# Tuning a nanobody against a Planctomycetia TRAM domain-containing protein

The target was a TRAM domain-containing protein from Planctomycetia.

Target sequence: MTAEKFETVLDEIRLRQGTRNPVVQLDTAGRTIRGRVGDFVVDRSSRRPHSPFGIVSIEQPGLVPGPLLLVQVADILEDGVREVPARRAALAGSGV

Starting nanobody (numbered sequentially, not by an antibody scheme): QVKLEESGGGLVQAGGSLRLSCAASERPSDVFAMAWFRQAPGAEREFVAVIVQGVDFTYYADSVKGRFTISRDNAKVTVYLQMNNLKREDTAVYFCAVLLLNGYVTIPSGYQYWGQGTQVTVSS

Predicted structure:
């Protein structure tokens, strides 16, 4: 998945749920990752169309302090971002 | 095979500064991130700081945030740790590590290559 596509999908989820840090499910070639989105960072120093490098940080639910997971956005499958409904995310985290 | 070599450790007074360096003897393919970990006697190896290759992202353990700065040399596989306002609790062996793939950057088991460590001792 490109960094631009990921940002668009993430921003749509953010708008629907009213939070900057939604819980998502990310499908990659090797595994499925579920957690709260922390930071999303893109290499904007490259102006060339073939430089889509970006990372997203994922905080695992129920781990405090949790380990920090970094995921390269390029490793996420094209339709691999799944919204976790805010109700289910709240039950996995700290409540309503 | 990649070998990581740390340098810059030593004995320093509390409130002092040290700069650690870590260099790879051979360039590993596709480095994702480089990190510093530390281990005090009788303790588990703990996360200190990480820097990602290719984007402007760093992350620090709360215990060192604002005092330590991780940086890299863009021309080579080298990472630095500037340690300021050192405290007795910072006394440990400091290890450099390389992460090749996505993973948990704050956990030692996520890392594929490790240096042998450099001793930092902070006296009161």
């Amino acid at each position: 998945m490109t960094a631009e596509k990921f940002e668009t999908v993430l921003d749509e989820i953010r708008l629907r749920q009213g939070t900057r840090n939604p819980v998502v499910q990310l499908d990659t070639a090797g595994r499925t990752i579920r957690g709260r989105v922390g930071d999303f960072v893109v290499d904007r120093s490259s102006r060339r169309p073939h430089s889509p490098f970006g990372i997203v940080s994922i905080e695992q639910p129920g781990l405090v302090p949790g380990p920090l997971l970094l995921v390269q956005v390029a490793d996420i499958l094209e339709d691999g971002v799944r919204e976790v409904p805010a109700r289910r995310a709240a039950l996995a985290g700290s409540g309503v | 095979q990649v070998k990581l070599e740390e340098s810059g450790g030593g004995l320093v007074q509390a409130g002092g500064s040290l700069r650690l360096s870590c260099a790879a003897s051979e360039r590993p393919s596709d480095v994702f991130a480089m990190a510093w970990f530390r281990q005090a006697p009788g303790a588990e190896r703990e996360f200190v700081a990480v820097i990602v290759q290719g984007v402007d992202f760093t992350y620090y353990a709360d215990s060192v945030k604002g005092r330590f700065t991780i940086s890299r040399d863009n021309a080579k596989v080298t990472v630095y740790l500037q340690m300021n306002n050192l405290k007795r609790e910072d006394t440990a062996v400091y290890f450099c590590a390389v992460l090749l793939l996505n993973g948990y950057v704050t956990i030692p088991s996520g890392y594929q290559y490790w240096g042998q460590g450099t001793q930092v001792t902070v006296s009161s």

All structures and outcomes here came from computation, and none was measured by experiment.

## Trial 1: F32Y and G103W

With F32Y and G103W, the binder was predicted to hold the target more loosely, so the starting sequence remained the working design. Phe32 in CDR1 had rested against target Phe53, Ile55, Leu70 and Gln72, while Gly103 in CDR3 had shared a backbone hydrogen bond with target Leu70. The variant could not be placed reliably. A tryptophan may have crowded that close backbone pairing, though its effect was not isolated.

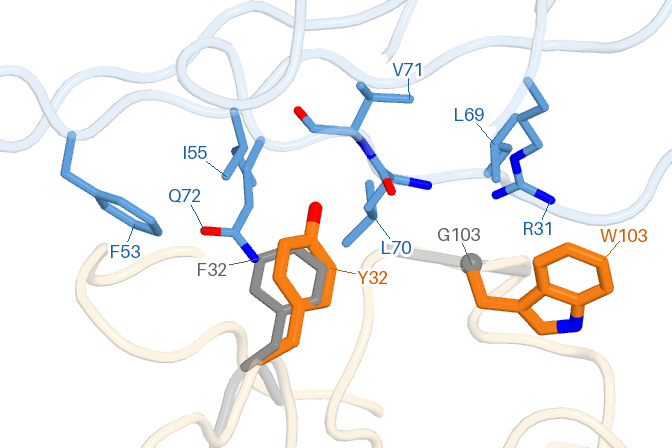
F32Y and G103W, laid onto the earlier pose near target Phe53, Ile55, Leu70 and Gln72, with old side chains gray, new ones orange and target residues blue. Only one of the repeated predictions is pictured each time, with dashes for its possible hydrogen bonds; the text goes by what most predictions agree on, which may be fewer bonds.

## Trial 2: V52G and G54L

Once V52G and G54L were introduced in CDR2, modelled binding weakened, and both were dropped. Leu54 reached target Phe53, which glycine had only grazed. However, Gly52 lost valine's contact with target Ile55, and binder Phe57 came away from target Leu68. The added hydrophobic contact apparently did not cover those losses.

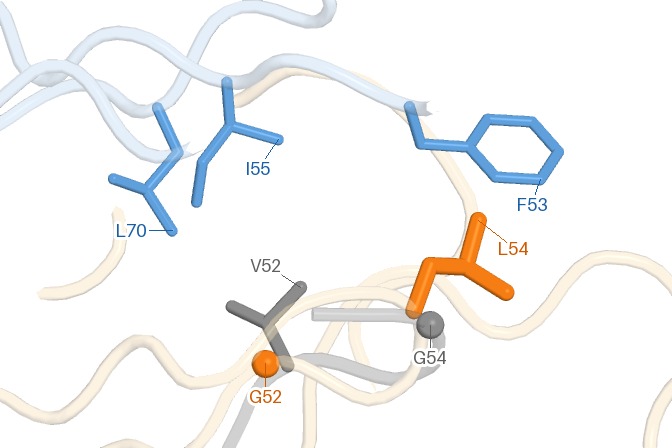
G54L and V52G beside target Phe53, Ile55 and Leu70.

## Trial 3: V52K, V55Y and Y104S

V52K, V55Y and Y104S were expected to lower affinity sharply and were discarded. Both valines had touched target Ile55, with Val55 also meeting target Asp43 and Phe53, and Tyr104 had lain against target Gln60, Pro67 and Leu69. No trustworthy pose emerged. Charge or bulk on the hydrophobic patch, or the missing ring at 104, could each have contributed.

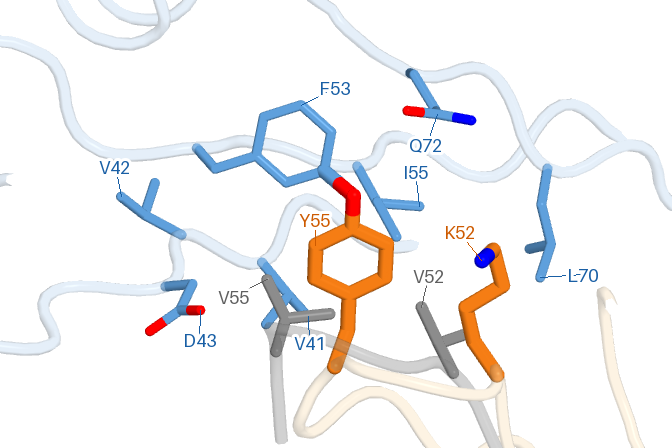
V55Y and V52K near target Val41, Asp43, Phe53 and Ile55.

## Trial 4: V52W and Y104L

The model returned impaired binding for V52W with Y104L, and neither was kept. A large ring replaced the valine beside target Ile55, and leucine replaced the aromatic side chain on target Pro67 and Leu69. Poorer shape matching was plausible, but the pose was too uncertain to show new contacts.

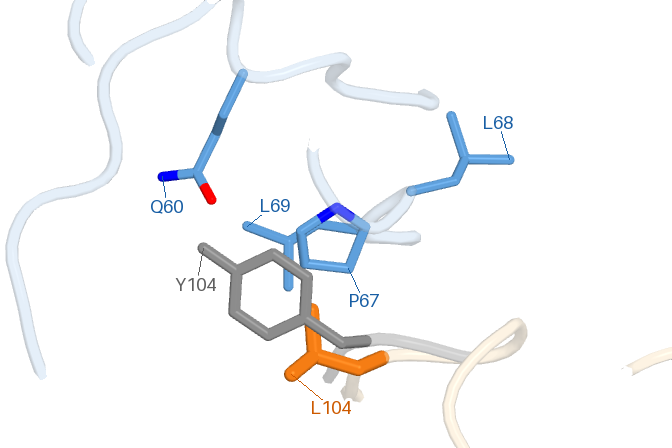
Y104L with target Gln60, Pro67, Leu68 and Leu69.

## Trial 5: F32N and N102R

As for F32N and N102R, predicted binding was about level with the working design, which stayed in place. Asn32 gave up phenylalanine's hydrophobic contacts and merely brushed target Gln72. Asn102 had hydrogen-bonded to target Asp75 and the Gln72 backbone, whereas Arg102 formed a salt bridge with Asp75 and a hydrogen bond to Gln72. Binder Phe57 also left target Leu68, and Gly103 lost its bond to target Leu70. The salt bridge may have offset the losses, or those contacts may have mattered little.

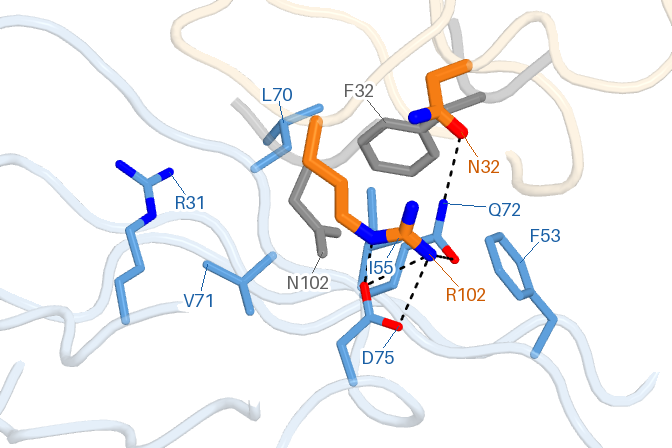
N102R and F32N among target Phe53, Leu70, Gln72 and Asp75.

## Trial 6: F57Y and N102S

Once F57Y and N102S were made, the binder gripped more tightly in the model, and both entered the working design. Tyr57 kept phenylalanine's contacts with target Ile55, Leu68 and Leu70 and added Asp39 and Val41. Tyrosine plausibly suited this border between hydrophobic and polar surface, offering a ring to one and a hydroxyl to the other.

Ser102 still touched target Val71 and bonded to the Gln72 backbone, but lacked the bond to Asp75. Binder Tyr104 slipped off target Gln60. Neither change could be credited alone.

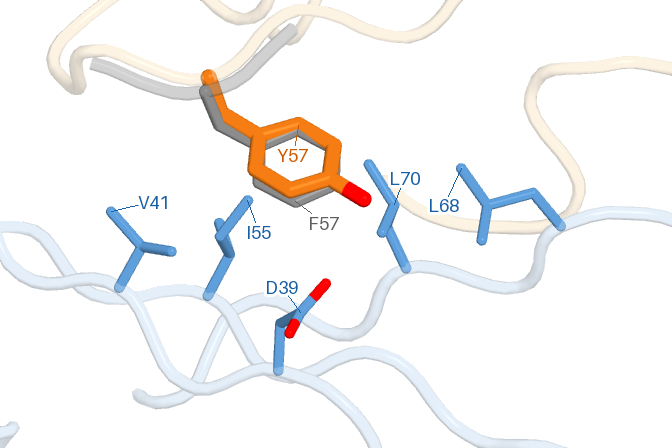
F57Y against target Asp39, Val41, Ile55, Leu68 and Leu70.

## Trial 7: G54Q, Y57W and V105R

G54Q, Y57W and V105R were expected to reduce affinity and were not carried forward. Gln54 met target Phe53, and Trp57 retained tyrosine's packing while hydrogen-bonding to target Asp39. Arg105, though, made no lasting contact, where valine had paired with the target Leu68 backbone and nestled against Leu68 and Leu70. Binder Val55 also lost target Val42. A long, charged side chain beside two leucines seemed the likeliest problem.

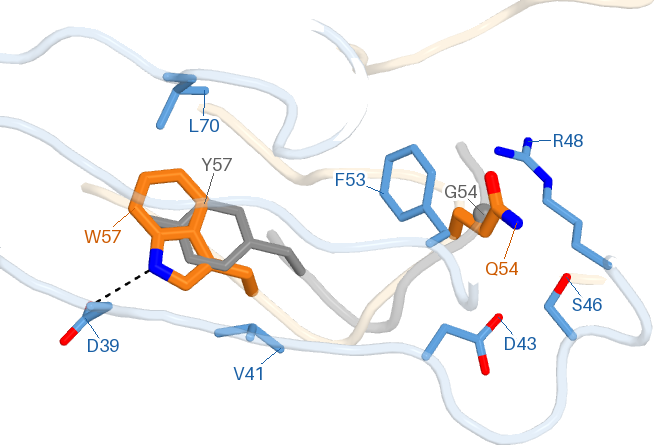
Y57W and G54Q with target Asp39, Val41, Phe53 and Leu70.

## Trial 8: Q53D and G54L

The model showed essentially unaltered binding for Q53D with G54L, so the working design stood. Binder position 53 traded a glancing contact with target Phe53 for one with Arg48, without forming a salt bridge. Leu54 packed against both of those target residues, which glycine had only skimmed. Extra contact at this edge seemed to be worth little.

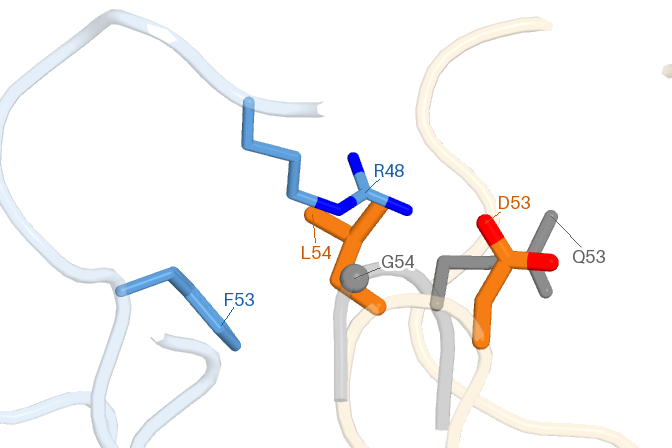
G54L and Q53D beside target Arg48 and Phe53.

## Trial 9: V52G and V55A

With V52G and V55A, the predicted hold on the target loosened, and both valines stayed. Gly52 lost target Ile55, while Ala55 kept target Phe53 and Ile55 but no longer reached Val41, Val42 or Asp43. Binder Tyr57 shifted from target Ile55 to Ser57. New contacts from Ser102 to target Asp75 and from Tyr104 to target Gln60 apparently could not make up for the thinner CDR2 packing.

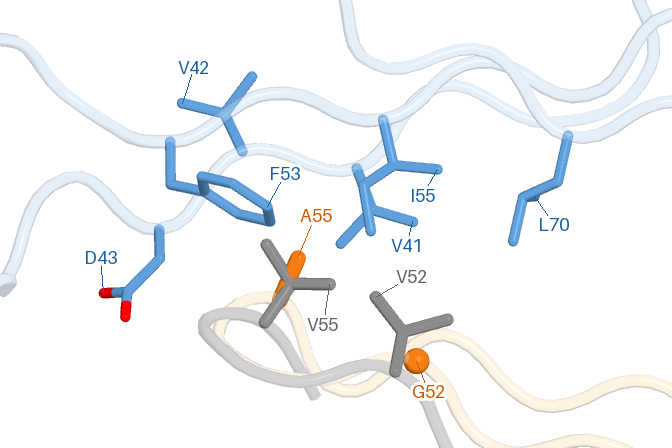
V55A and V52G near target Val41, Val42, Asp43, Phe53 and Ile55.

## Trial 10: Y59N and S102R

After Y59N and S102R went in, computed binding was weaker, and the pair was rejected. Asn59 scarcely reached target Leu68, where tyrosine had packed. Arg102 gained a salt bridge to target Asp75 but surrendered serine's contacts with target Val71 and Gln72, including the bond to the backbone, which may have been a poor exchange. Elsewhere, Tyr104 gained target Gln60 and Val55 lost target Val42.

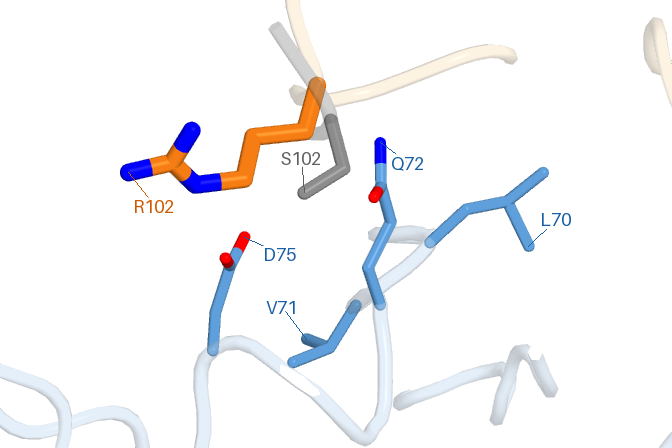
S102R with target Leu70, Val71, Gln72 and Asp75.

## Trial 11: V31R and Q53W

V31R and Q53W were expected to raise affinity, and both joined the working design. Val31 had made no stable contact, but Arg31 lay against target Phe53 and Gln72, despite the like charge of target Arg48 nearby. Trp53, like the glutamine before it, only grazed target Phe53.

The interface also rearranged. Binder Leu101 settled onto target Leu70 and Gln72 and bonded to the latter through its own backbone, while Phe32 left target Ile55 and Leu70. Arginine's long reach and the newly engaged Leu101 could explain the gain, though the two changes were not tested separately.

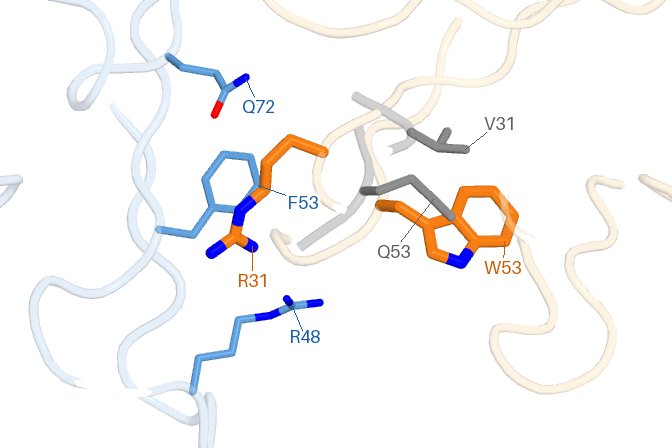
V31R and Q53W near target Arg48, Phe53 and Gln72, with the old binder laid onto the new pose.

## Trial 12: S102R and T106A

For S102R with T106A, the model gave impaired binding, and neither was retained. Ser102 had by now been touching target Val71 and bonding to both Asp75 and the Gln72 backbone; arginine offered only the Asp75 salt bridge. Ala106, lacking a hydroxyl, lost threonine's bond to the target Leu68 backbone. Binder Arg31 and Leu101 also shed some of their recent contacts. The lost hydrogen bonds probably outweighed the charge pair.

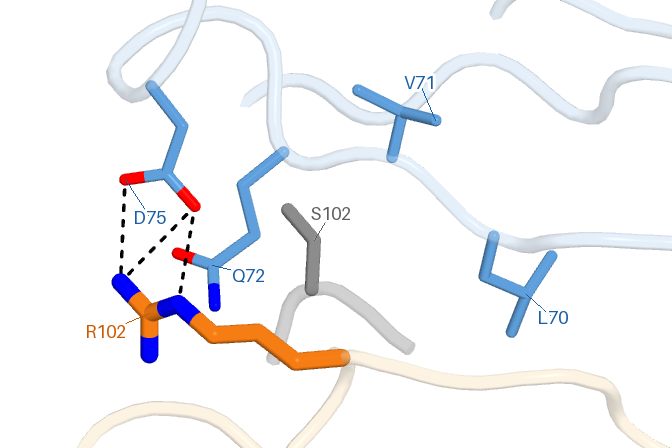
S102R beside target Val71, Gln72 and Asp75.

## Trial 13: Y59M and V105W

In the case of Y59M and V105W, predicted binding was far looser, leaving the working design unchanged. Met59 lost tyrosine's contact with target Leu68. Trp105 kept the backbone pairing with target Leu68 and added packing and a hydrogen bond at Pro67, but left Leu70. Binder Tyr57 also came off target Leu70, while gaining a bond to Asp39. The bulky indole may therefore have disrupted packing around that leucine.

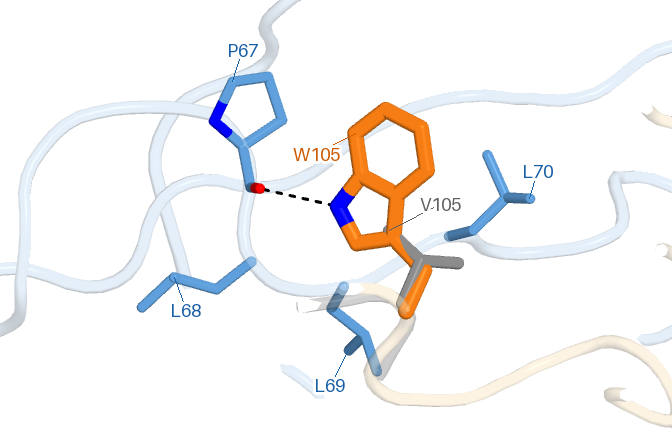
V105W along target Pro67, Leu68, Leu69 and Leu70.

## Trial 14: Y59S, V105A and T106N

Once Y59S, V105A and T106N were in place, modelled binding tightened, and all three were carried forward. Thr106 had bonded only to the target Leu68 backbone. Asn106 bonded to the backbones of target Gly66 and Leu68 and packed against Pro67 and Leu68, consistent with an amide suiting an exposed main chain.

Ala105 preserved valine's backbone pairing and its contacts with both target leucines, suggesting that a small side chain sufficed. Ser59 largely let go of target Leu68, and Tyr57 picked up target Ser57. The contacts pointed toward Asn106, but no variant isolated it.

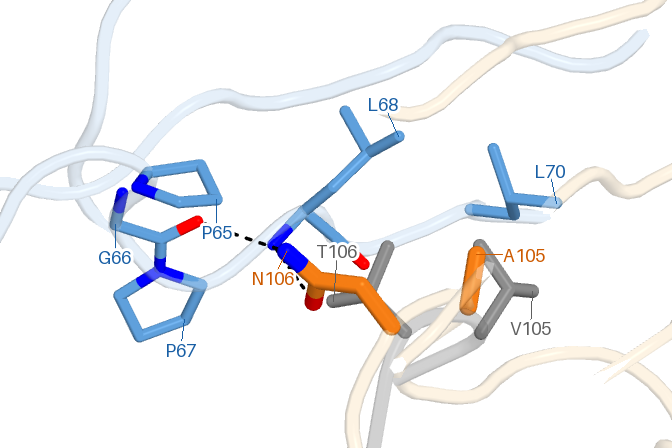
T106N and V105A with target Gly66, Pro67, Leu68 and Leu70.

## Trial 15: D56L and L101Y

D56L and L101Y were expected to cut affinity steeply and were set aside. Binder position 56 only brushed target Val41 with either side chain. Leu101 had packed against target Leu70 and Gln72 and made a backbone hydrogen bond to Gln72, whereas Tyr101 hardly reached that glutamine. The longer, rigid ring probably could not occupy leucine's place, although an indirect cost of losing Asp56 remained possible.

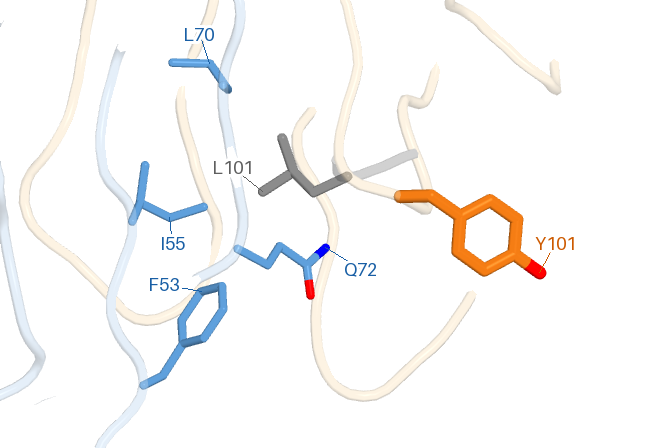
L101Y near target Phe53, Ile55, Leu70 and Gln72.

## Trial 16: G54R, V55I and L99D

The model reported severely impaired binding for G54R, V55I and L99D, so none was kept. Arg54 formed a salt bridge with target Asp43, and binder Ile55 held all of valine's contacts except target Val42. Asp99 lost leucine's faint touch on target Leu70. Further off, Arg31 left target Gln72, Leu101 lost its bond to that residue, and Ser102 left target Val71. A charge at 99 may have unsettled CDR3 from within.

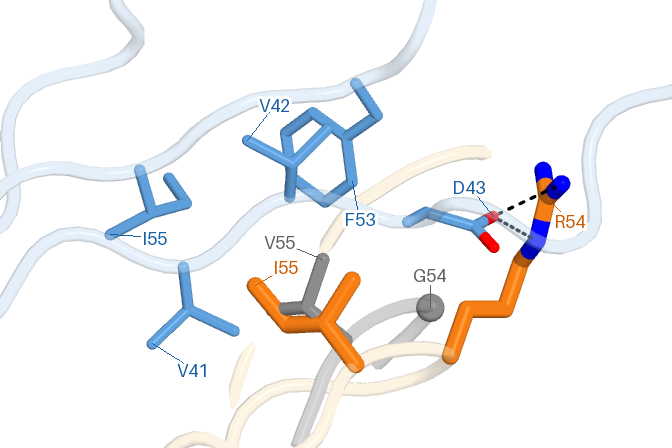
V55I and G54R beside target Val41, Val42, Asp43, Phe53 and Ile55.

## Trial 17: G54S, L99I and G103A

With G54S, L99I and G103A, the binder was predicted to attach far more weakly, and the changes were dropped. Ser54 gained packing on target Phe53, and Ala103 kept the backbone bond to target Leu70. Ile99 lost a marginal contact with that leucine, and Ile107 left target Pro67. These small differences did not explain so large a fall. The shape of CDR3 may have depended on Leu99, Gly103 or both.

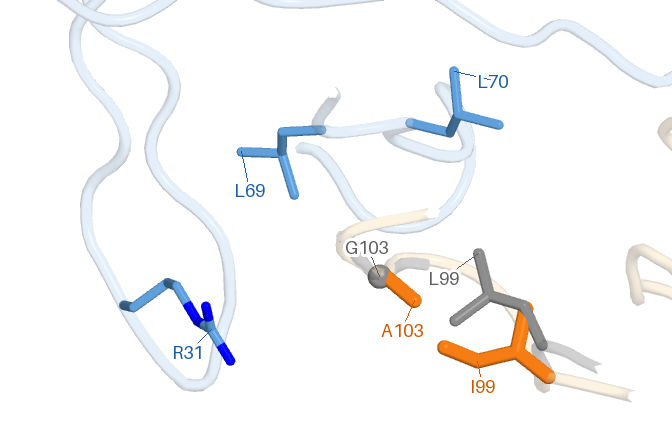
G103A and L99I with target Arg31, Leu69 and Leu70.

## Trial 18: V55D and N106W

After V55D and N106W were introduced, computed binding was much poorer, and both were discarded. Val55 had sat among target Val41, Val42, Asp43, Phe53 and Ile55, and Asn106 had bonded to the target backbone at Gly66 and Leu68. The variant had no dependable pose. Aspartate would presumably be unwelcome on a hydrophobic patch next to another acid, and tryptophan was unlikely to reproduce the amide's bonds.

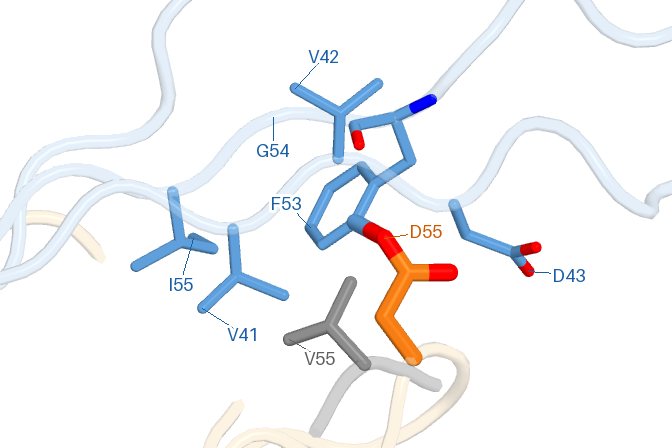
V55D among target Val41, Val42, Asp43, Phe53 and Ile55.

## Trial 19: V55I and S102D

V55I and S102D were expected to leave affinity roughly intact and were not adopted. Binder Ile55 kept every valine contact and added target Gly54, while Tyr104 gained packing on target Gln60. Asp102 retained serine's contact with target Val71 and its bond to the Gln72 backbone, but replaced the hydrogen bond to Asp75 with a close approach of like charges. Added packing may have balanced that repulsion.

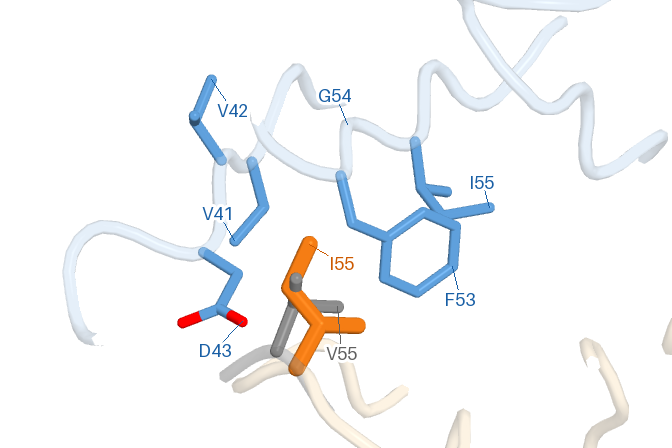
V55I against target Val41, Val42, Asp43, Phe53, Gly54 and Ile55.

## The resulting design and what the target favored

The best design came from trial 14 and carried V31R, Q53W, F57Y, Y59S, N102S, V105A and T106N. It was predicted to bind far better than the starting nanobody, with a confidently modelled interface.

Final sequence: QVKLEESGGGLVQAGGSLRLSCAASERPSDRFAMAWFRQAPGAEREFVAVIVWGVDYTSYADSVKGRFTISRDNAKVTVYLQMNNLKREDTAVYFCAVLLLSGYANIPSGYQYWGQGTQVTVSS

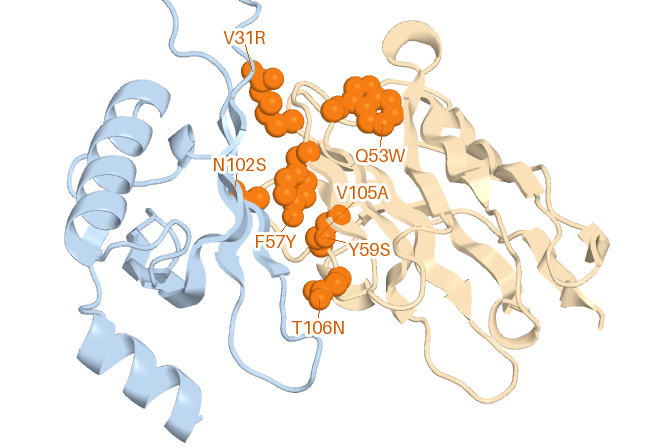
The whole final complex, with the target pale blue, the binder pale orange and side chains that differ from the start as orange spheres.

The predictions favored a CDR3 running along target Gly66 to Gln72, with binder Gly103 and Ala105 paired to the backbones of target Leu70 and Leu68. The preferred designs had leucine at 101, glycine at 103, tyrosine at 104, alanine or valine at 105, and a compact hydrogen-bonding residue such as asparagine at 106, followed by Ile107 on target Pro67. At 102, they had a short polar side chain able to bond to the target Gln72 backbone.

On the target's hydrophobic face, around Val41, Phe53, Ile55 and Leu70, the predictions favored valine at binder position 52, valine or possibly isoleucine at 55, and tyrosine at 57 reaching toward target Asp39. Binder Arg31, introduced with Trp53, added packing on target Phe53 and Gln72.

Because changes always came in groups, the warnings were inferences too. The predictions argued against stripping down or greatly enlarging binder Val52 and Val55, putting charge at 52, 55, 99 or 105, placing large rings at 101, 103, 105 or 106, and disturbing Leu99 or Gly103. No variant with a new salt bridge came out ahead, so preserving backbone hydrogen bonds and close hydrophobic packing appeared to matter more.